Side-chain preferences of a minibinder against ribosomal RNA small subunit methyltransferase I

The target, ribosomal RNA small subunit methyltransferase I, had the sequence MKNDGSLYVISTPIGNRDDITLRALQVLKKCDIIASEDTRHSGSLMSHYGIKGTFLSYNDRNKNRRIPLILNMLKEGKNIGLVSDAGTPLISDPGYQIVQAVIRENIEIIPIPGPSAILTALSVSGMPTDAFAFYGFIPKKGKRRKLILNSIGNTWTTSILFESPLRIKETLKAIYEYCGNRKVVLARELTKIYEEFIRGDIEILLQKIDNNEIKLKGEIVLLIEGNKNV

The starting design was a 90-residue minibinder with the sequence GEETEEEKEEKLKELIKIYMLMLADDARFALKEQGMTKEEAKEKIMKEFKENISFTDFSPEEKEKLIKKLEKYLKKVEEEYEKEKEEEEQ

This is the structural model for those sequences.
């Protein structure tokens, strides 16, 4: 349909509000509706930039009910900005299903590039960047967890995980058991005042955790060196 | 150019319709799937919508009108849900 609106997939800061792009600001000001997982968080963020808007929640709990509403608004000519709580939408969140639906309806979809915790951590990790895999948060238990840990163990490429402070010790132990004493980078508080990168093999990181030498607080990106024997 | 009063009124009417649909979905989910009482659902839902409304560029009068309409509509949705539940139990 020639007069359909467009869905804009807009990256937002991951911890430092100065990281918003000029293009993201321009597009957000023109959107009729801003869809986000947590509209209070996104509304507060937009208010910081002086952007007023109409917010619509789109999250795991309501995605099936929201997709038809969003599609109808797009078909009526509304421009909709999709944002996440931080970084690039669709990464470790439910956004991809709306993207599939928009594509199926032949509605225009436009990426607005910007911050990504994955690429930010990788860029300064000192690990190979030519090929990598991102697994999000690994499951706490079950067959899927085992498959992911085996994949990390068997790949020659850099592996990237998100992890919580509460789970990082258990996750490091599991990687050690499945993969051996791999080199890792623990990146925490990216773009914030207390940004920190801890580099070493798993045994060294576990020792530092046990000795309270690593502040287990805030958001963690864990990078794992690939298997050099493949 | 500048937005006319007619354009602002139409935008408000559209927002009311959108939020009523979202509110109906959220209320039914809270009551049916999450097992919330009517008071628990009202408190959670209206808090979220009041916050969302605060981020719009409507006047304080227009925001208050929207909030009042949503509160009345939520009560209607809850009454319809209770009637449907009673009919299913027969």

The site centred on a target strand running from T54 to S57, preceded by K52 and G53. Target T39, R40 and G43 lay on one helix, R65, R66, L69, M73 and E76 on another, and R61 and K78 in loops. The binder met this surface mainly with its first two helices. All structures and effects on binding described here came from a prediction model, and none from experiment. Each design was built on and compared with the template, the best design up to that point. Residues belong to the binder unless attributed to the target.

The first design carried E14N + Y19F + L21E + F55Y. E14 had formed a salt bridge with target K78, Y19 had hydrogen-bonded to the backbone of target F55, and L21 had grazed target L69. Binder F55 had rested against target G43 and F55, with a backbone hydrogen bond to target G53. The design ranked worse. Y55 added a hydrogen bond to the backbone of target R40, but the salt bridge was gone and F19, lacking a hydroxyl, made no lasting contact. These losses probably outweighed the gain.

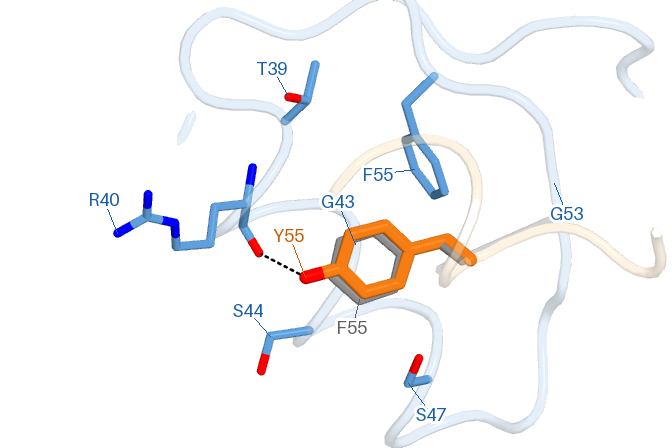
F55Y beside target R40, G43, G53 and F55, with the old side chain in gray, the new one in orange and target residues in blue. The close-ups each come from a single predicted structure, whose polar contacts are dashed; the text counts only contacts that most of the models share.

L15Y + F29V + E48K + F55Y also altered L15, which lay against target T54, F29, against target R61, and E48, at the fringe of target T39 and S57. The calculation disfavored this combination. Both new tyrosines kept their predecessors' contacts, but V29 no longer reached target R61 and Y19 lost its hydrogen bond. A shorter side chain at 29 and an added positive charge at this arginine-rich site were both plausible costs.

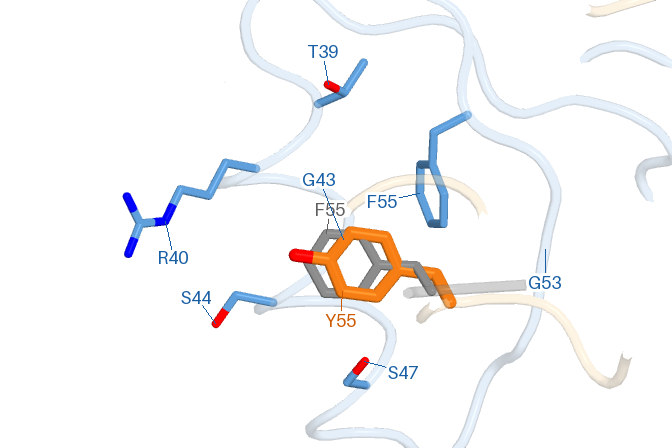
F55Y with target T39, R40, G43, G53 and F55.

L15I + Y19P + D25F changed the residues touching target T54, F55 and R65, respectively. By the model, this design was far less likely to bind, and it could not be placed reliably on the target. Proline was the natural suspect, since it both removes the tyrosine hydroxyl and interrupts the hydrogen bonding of a helix.

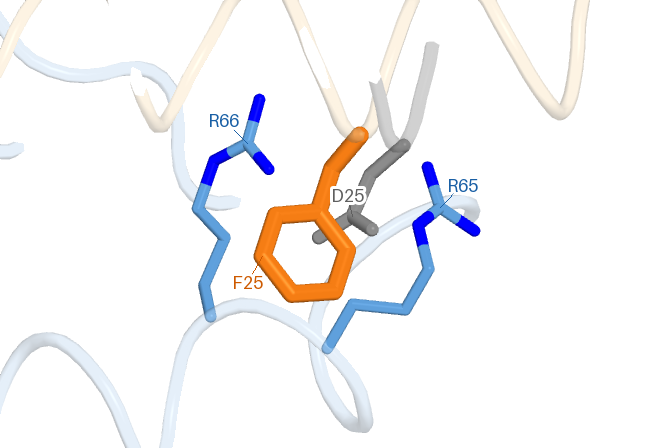
D25F near target R65 and R66, with the variant laid onto the earlier design's pose.

L15N + D25W again replaced the neighbours of target T54 and R65. It underperformed badly in silico, leaving no dependable complex to inspect. Asparagine may have offered the threonine too little nonpolar surface, or tryptophan may have crowded the arginine.

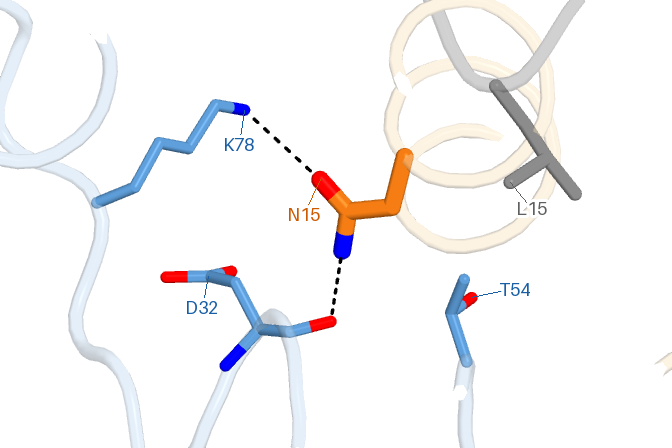
L15N with target D32, T54 and K78.

In L15Y + K17R + M22A + A30F, the original L15 had touched target T54 and M22 had lain against target L56 and R66, while K17 and A30 had no stable partners. The design ranked better and became the template. Y15 stayed on target T54, R17 formed a salt bridge with target E76 despite the nearby positive charge of target K78, and F30 made no regular contact. A22 only skimmed its surroundings, yet I18 now reached target I33 and E48 hydrogen-bonded to target S57. The smaller residue may have let the helix settle differently, although its effect could not be separated from that of the new salt bridge.

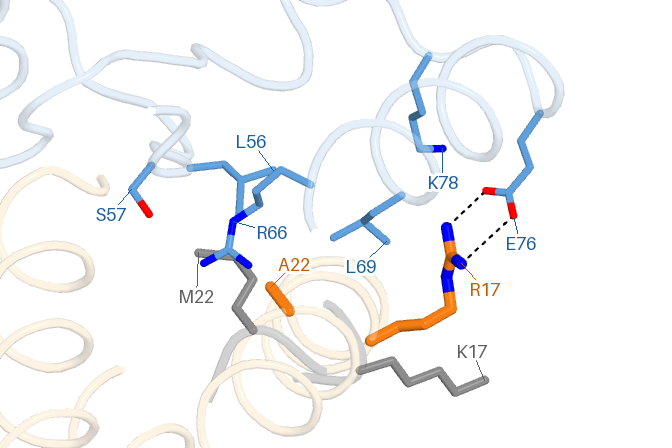
M22A and K17R with target L56, R66, L69, E76 and K78.

L12G + D25A + E51M involved L12, which had no steady partner on the target, D25, which leaned on target R65, and E51, which was salt-bridged to target R40. The set was predicted to diminish binding sharply, and the docking was uncertain. Glycine may have destabilized the first helix, although the removal of two acids beside arginines was another possible cause.

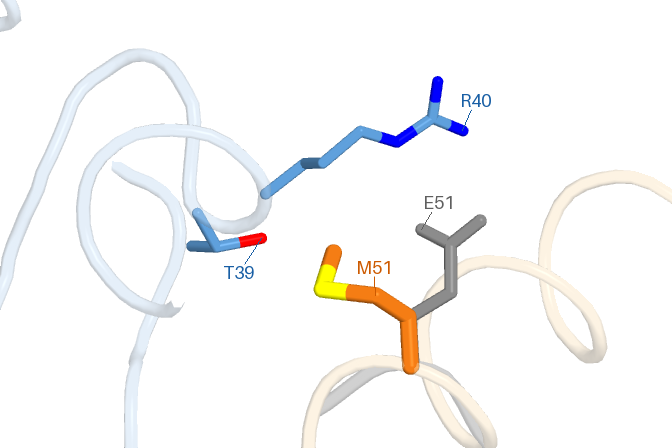
E51M beside target T39 and R40.

D25A + F29Y + K75D changed two residues then lying against target R65, together with K75 on the third helix, clear of the target. This design outperformed the template in silico and replaced it. A25 and Y29 both remained against the arginine, D75 stayed out of contact, and N52 drew closer to target T39. These small shifts did not clearly explain the gain, but position 25 evidently needed no charge, and D25A alone was unlikely to account for the preceding result.

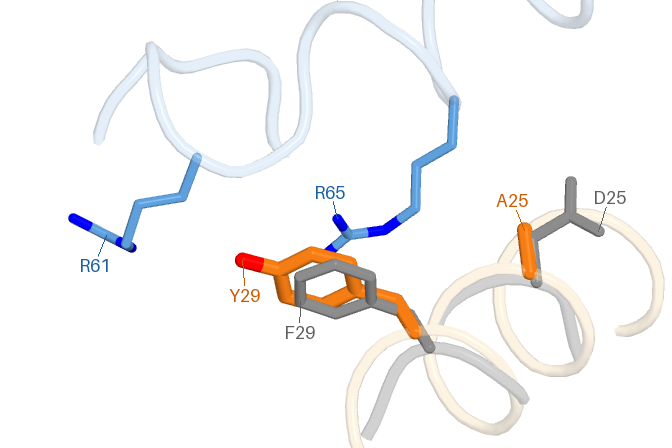
D25A and F29Y with target R61 and R65.

N52L replaced an asparagine that touched and hydrogen-bonded to target T39. It ranked worse. Leucine made contact with target T39 and F55 but could not form the hydrogen bond. With no other mutation present, the result suggested that a polar partner for the threonine was worth more than added nonpolar contact.

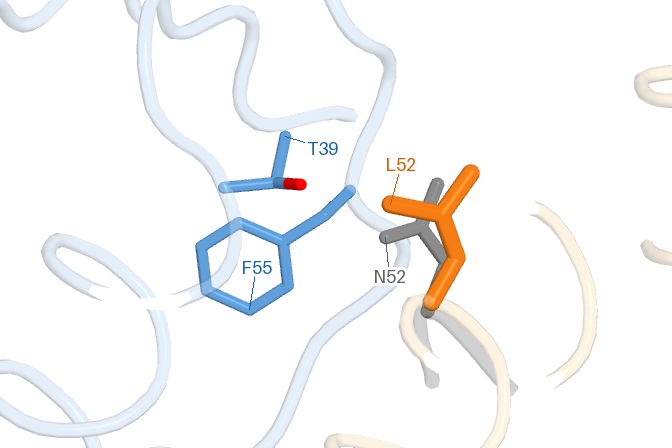
N52L with target T39 and F55.

The next design was E14R + L21T + E48Y + F55Q. E14 had paired with target K78, L21 had touched target L69, E48 had bonded to target S57, and F55 had covered target R40, G43, S44 and F55. The calculation strongly disfavored it. T21 kept its contact, Y48 hydrogen-bonded to target S57 and Q55 to the backbone of target T39. However, R14 found no partner, R17 lost target E76, and the backbone bond to target G53 disappeared. The new polar contacts apparently could not make up for the lost salt bridges and aromatic ring.

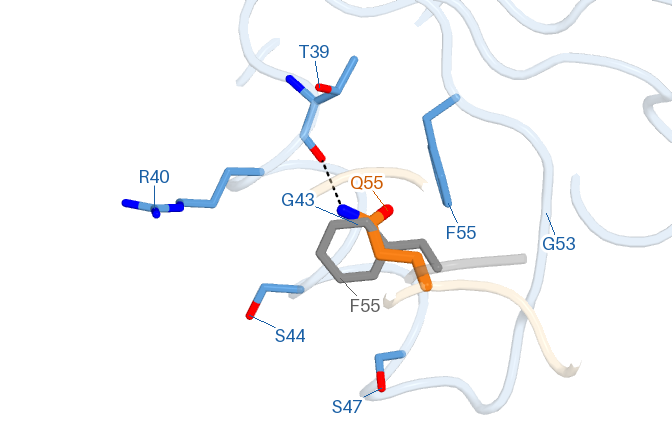
F55Q among target T39, R40, G43, S44, G53 and F55.

Q34E + E51M altered a glutamine with no regular contact and a glutamate that, in this template, only brushed target R40. The pair was predicted to boost binding and was carried forward. M51 lay against target T39 and R40, while E34 made no persistent contact. Methionine probably suited the threonine methyl and the aliphatic stem of the arginine, though the added acid may have helped at a distance. Both D25A and E51M had now proved tolerable, pointing to L12G as the likely problem in their shared design.

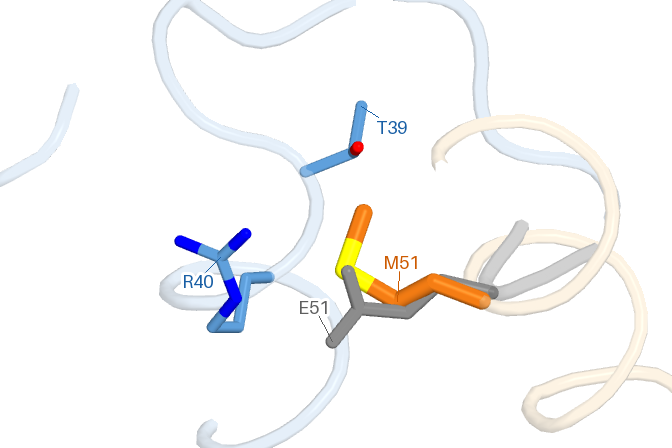
E51M with target T39 and R40.

Y15S + A22I + F55T + T56E changed the tyrosine on target T54, the alanine near target L56 and L69, the phenylalanine over target G43, and a loop threonine near target K52 and G53. It ranked far worse. S15 hydrogen-bonded to target T54 and I22 met both leucines, but T55 and E56 touched the target only lightly, and I18 lost target M73. Threonine was probably too small to cover the surface left open by the glycine.

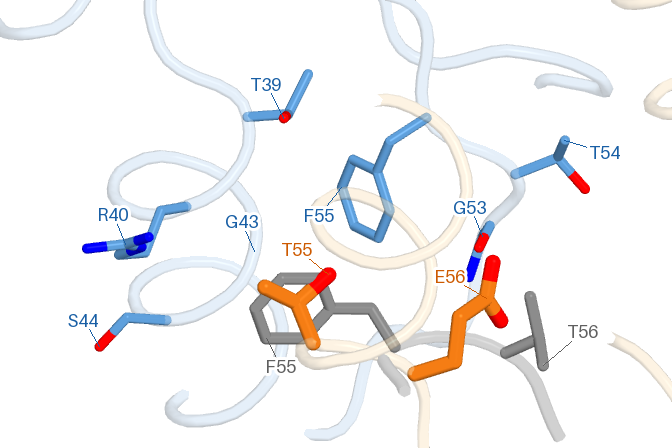
F55T and T56E with target R40, G43, G53, T54 and F55.

L23Y replaced a leucine that made no consistent contact with the target. The model judged this design more likely to bind, and it became the template. Y23 just reached target R66, and D57 lost its contact with target K52. The gain belonged to this single mutation, but the contacts did little to explain it.

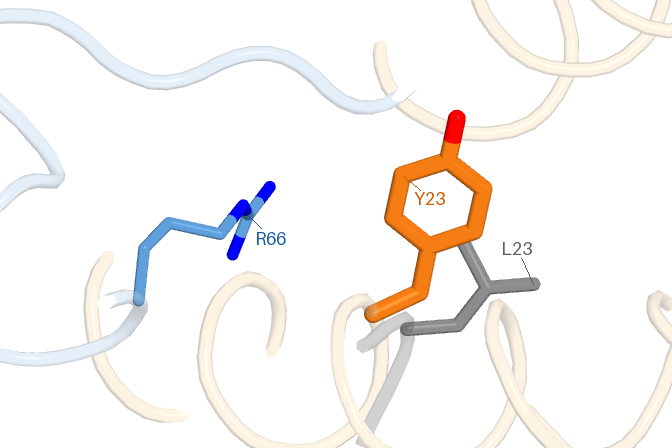
L23Y near target R66.

In E14S + Y29T + N52R, the outgoing residues had made the salt bridge with target K78, the contact with target R65 and the hydrogen bond to target T39. The design underperformed by a wide margin in silico. T29 and R52 preserved their respective interactions, but S14 scarcely reached the lysine and E48 lost its bond to target S57. This was consistent with a need for the acid at 14, although the smaller residue at 29 and the charge at 52 could also have contributed.

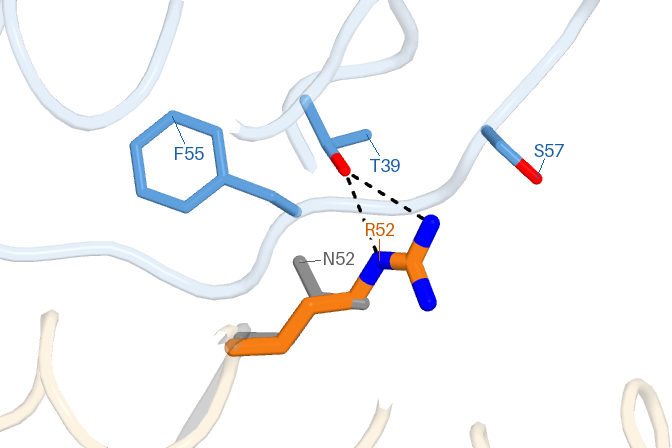
N52R with target T39, F55 and S57.

Y15S + A22Y + D26W changed the residue on target T54, the alanine near target L56, R66 and L69, and the aspartate salt-bridged to target R65 and R66. Predicted binding fell steeply, and no trustworthy arrangement emerged. Two bulky rings may have obstructed the target helix while leaving its arginines without their acidic partner.

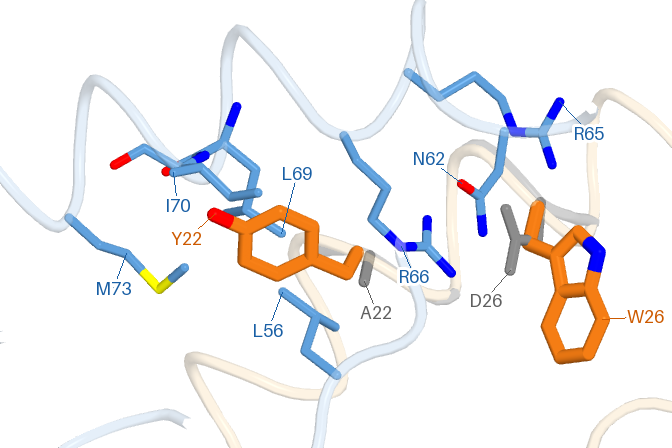
A22Y and D26W near target L56, R65, R66 and L69, with the variant laid onto the earlier design's pose.

Y15M + R17E + D26V + F55R replaced the rings against target T54 and G43, the arginine paired with target E76, and the aspartate paired with target R65 and R66. It ranked far worse, again without a reliable complex. Charge offered a likely explanation, since the mutations removed salt bridges and would have put an acid near target E76 and an arginine near target R40.

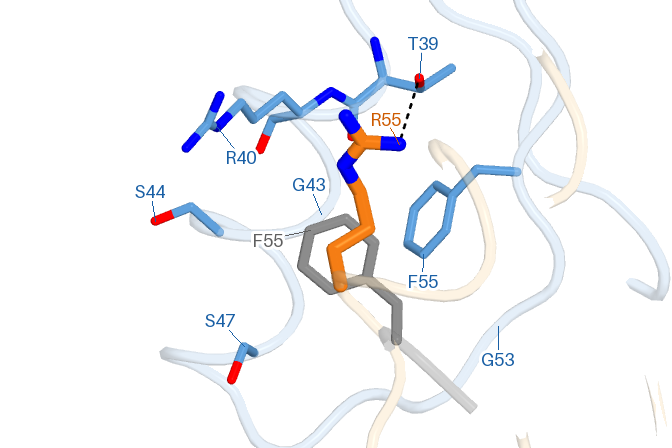
F55R among target R40, G43, G53 and F55.

I18V + Y23R + Y29F altered residues touching target I33 and M73, R66, and R65, respectively. By the model, it was less likely to bind. V18 and F29 kept the same partners, but R23 brought a positive charge close to target R66, and E48 lost its hydrogen bond. Repulsion between the arginines was a plausible cause, though it was not tested alone.

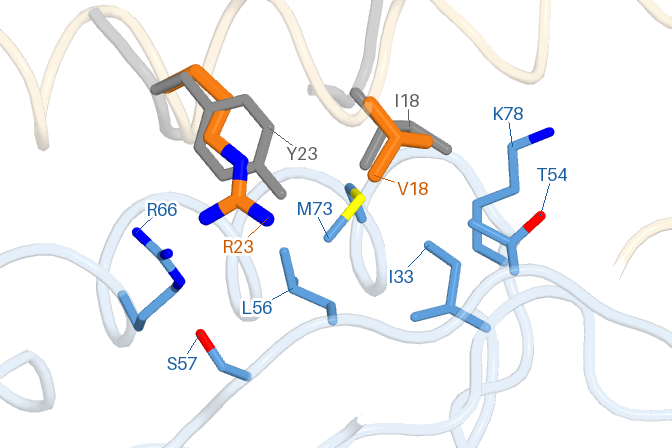
I18V and Y23R with target I33, R66 and M73.

The best design overall was therefore the template reached with L23Y, which also carried L15Y + K17R + M22A + D25A + F29Y + A30F + Q34E + E51M + K75D. It ranked far better than the starting design, and its interface was predicted with confidence. In this complex E34 formed a salt bridge with target R61, a contact not seen when the mutation was introduced. Its sequence was GEETEEEKEEKLKEYIRIYMLAYAADARYFLKEEGMTKEEAKEKIMKEFKMNISFTDFSPEEKEKLIKKLEKYLDKVEEEYEKEKEEEEQ

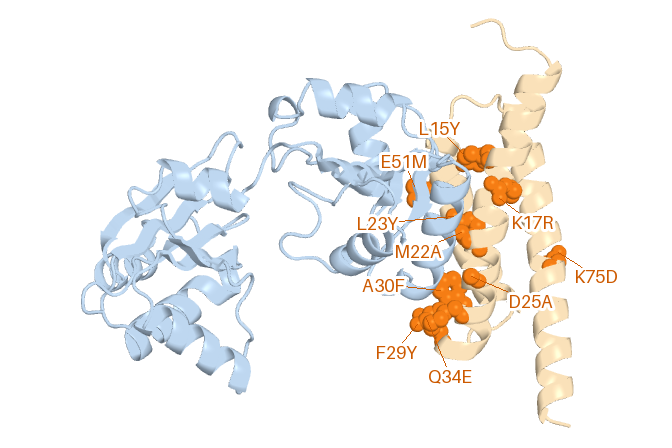
The final complex, with the target in pale blue, the binder in pale orange and side chains that differ from the start as orange spheres.

Taken together, the predictions favored matched charges along the first helix: E14 for target K78, R17 for target E76, D26 for target R65 and R66, and perhaps E34 for target R61. Nonpolar contact came from Y15 on target T54, I18 on target I33 and M73, L21 on target L69, Y29 on target R65, and M51 on target T39 and R40. Phenylalanine was preferred at 55, over target G43 and F55, as every design that replaced it ranked lower. The favored designs also kept hydrogen bonds from Y19 to the backbone of target F55, E48 to target S57, and N52 to target T39, with alanine at 22 and 25 and tyrosine at 23.

Only the preferences for asparagine over leucine at 52 and tyrosine over leucine at 23 rested on single mutations, and the rest were inferred from combinations. With that caution, the calculations argued against bulky rings at 22, 25 and 26, small polar residues at 15 and 55, loss of the acids at 14 and 26, new positive charges beside the target's arginines, and proline or glycine within the first helix.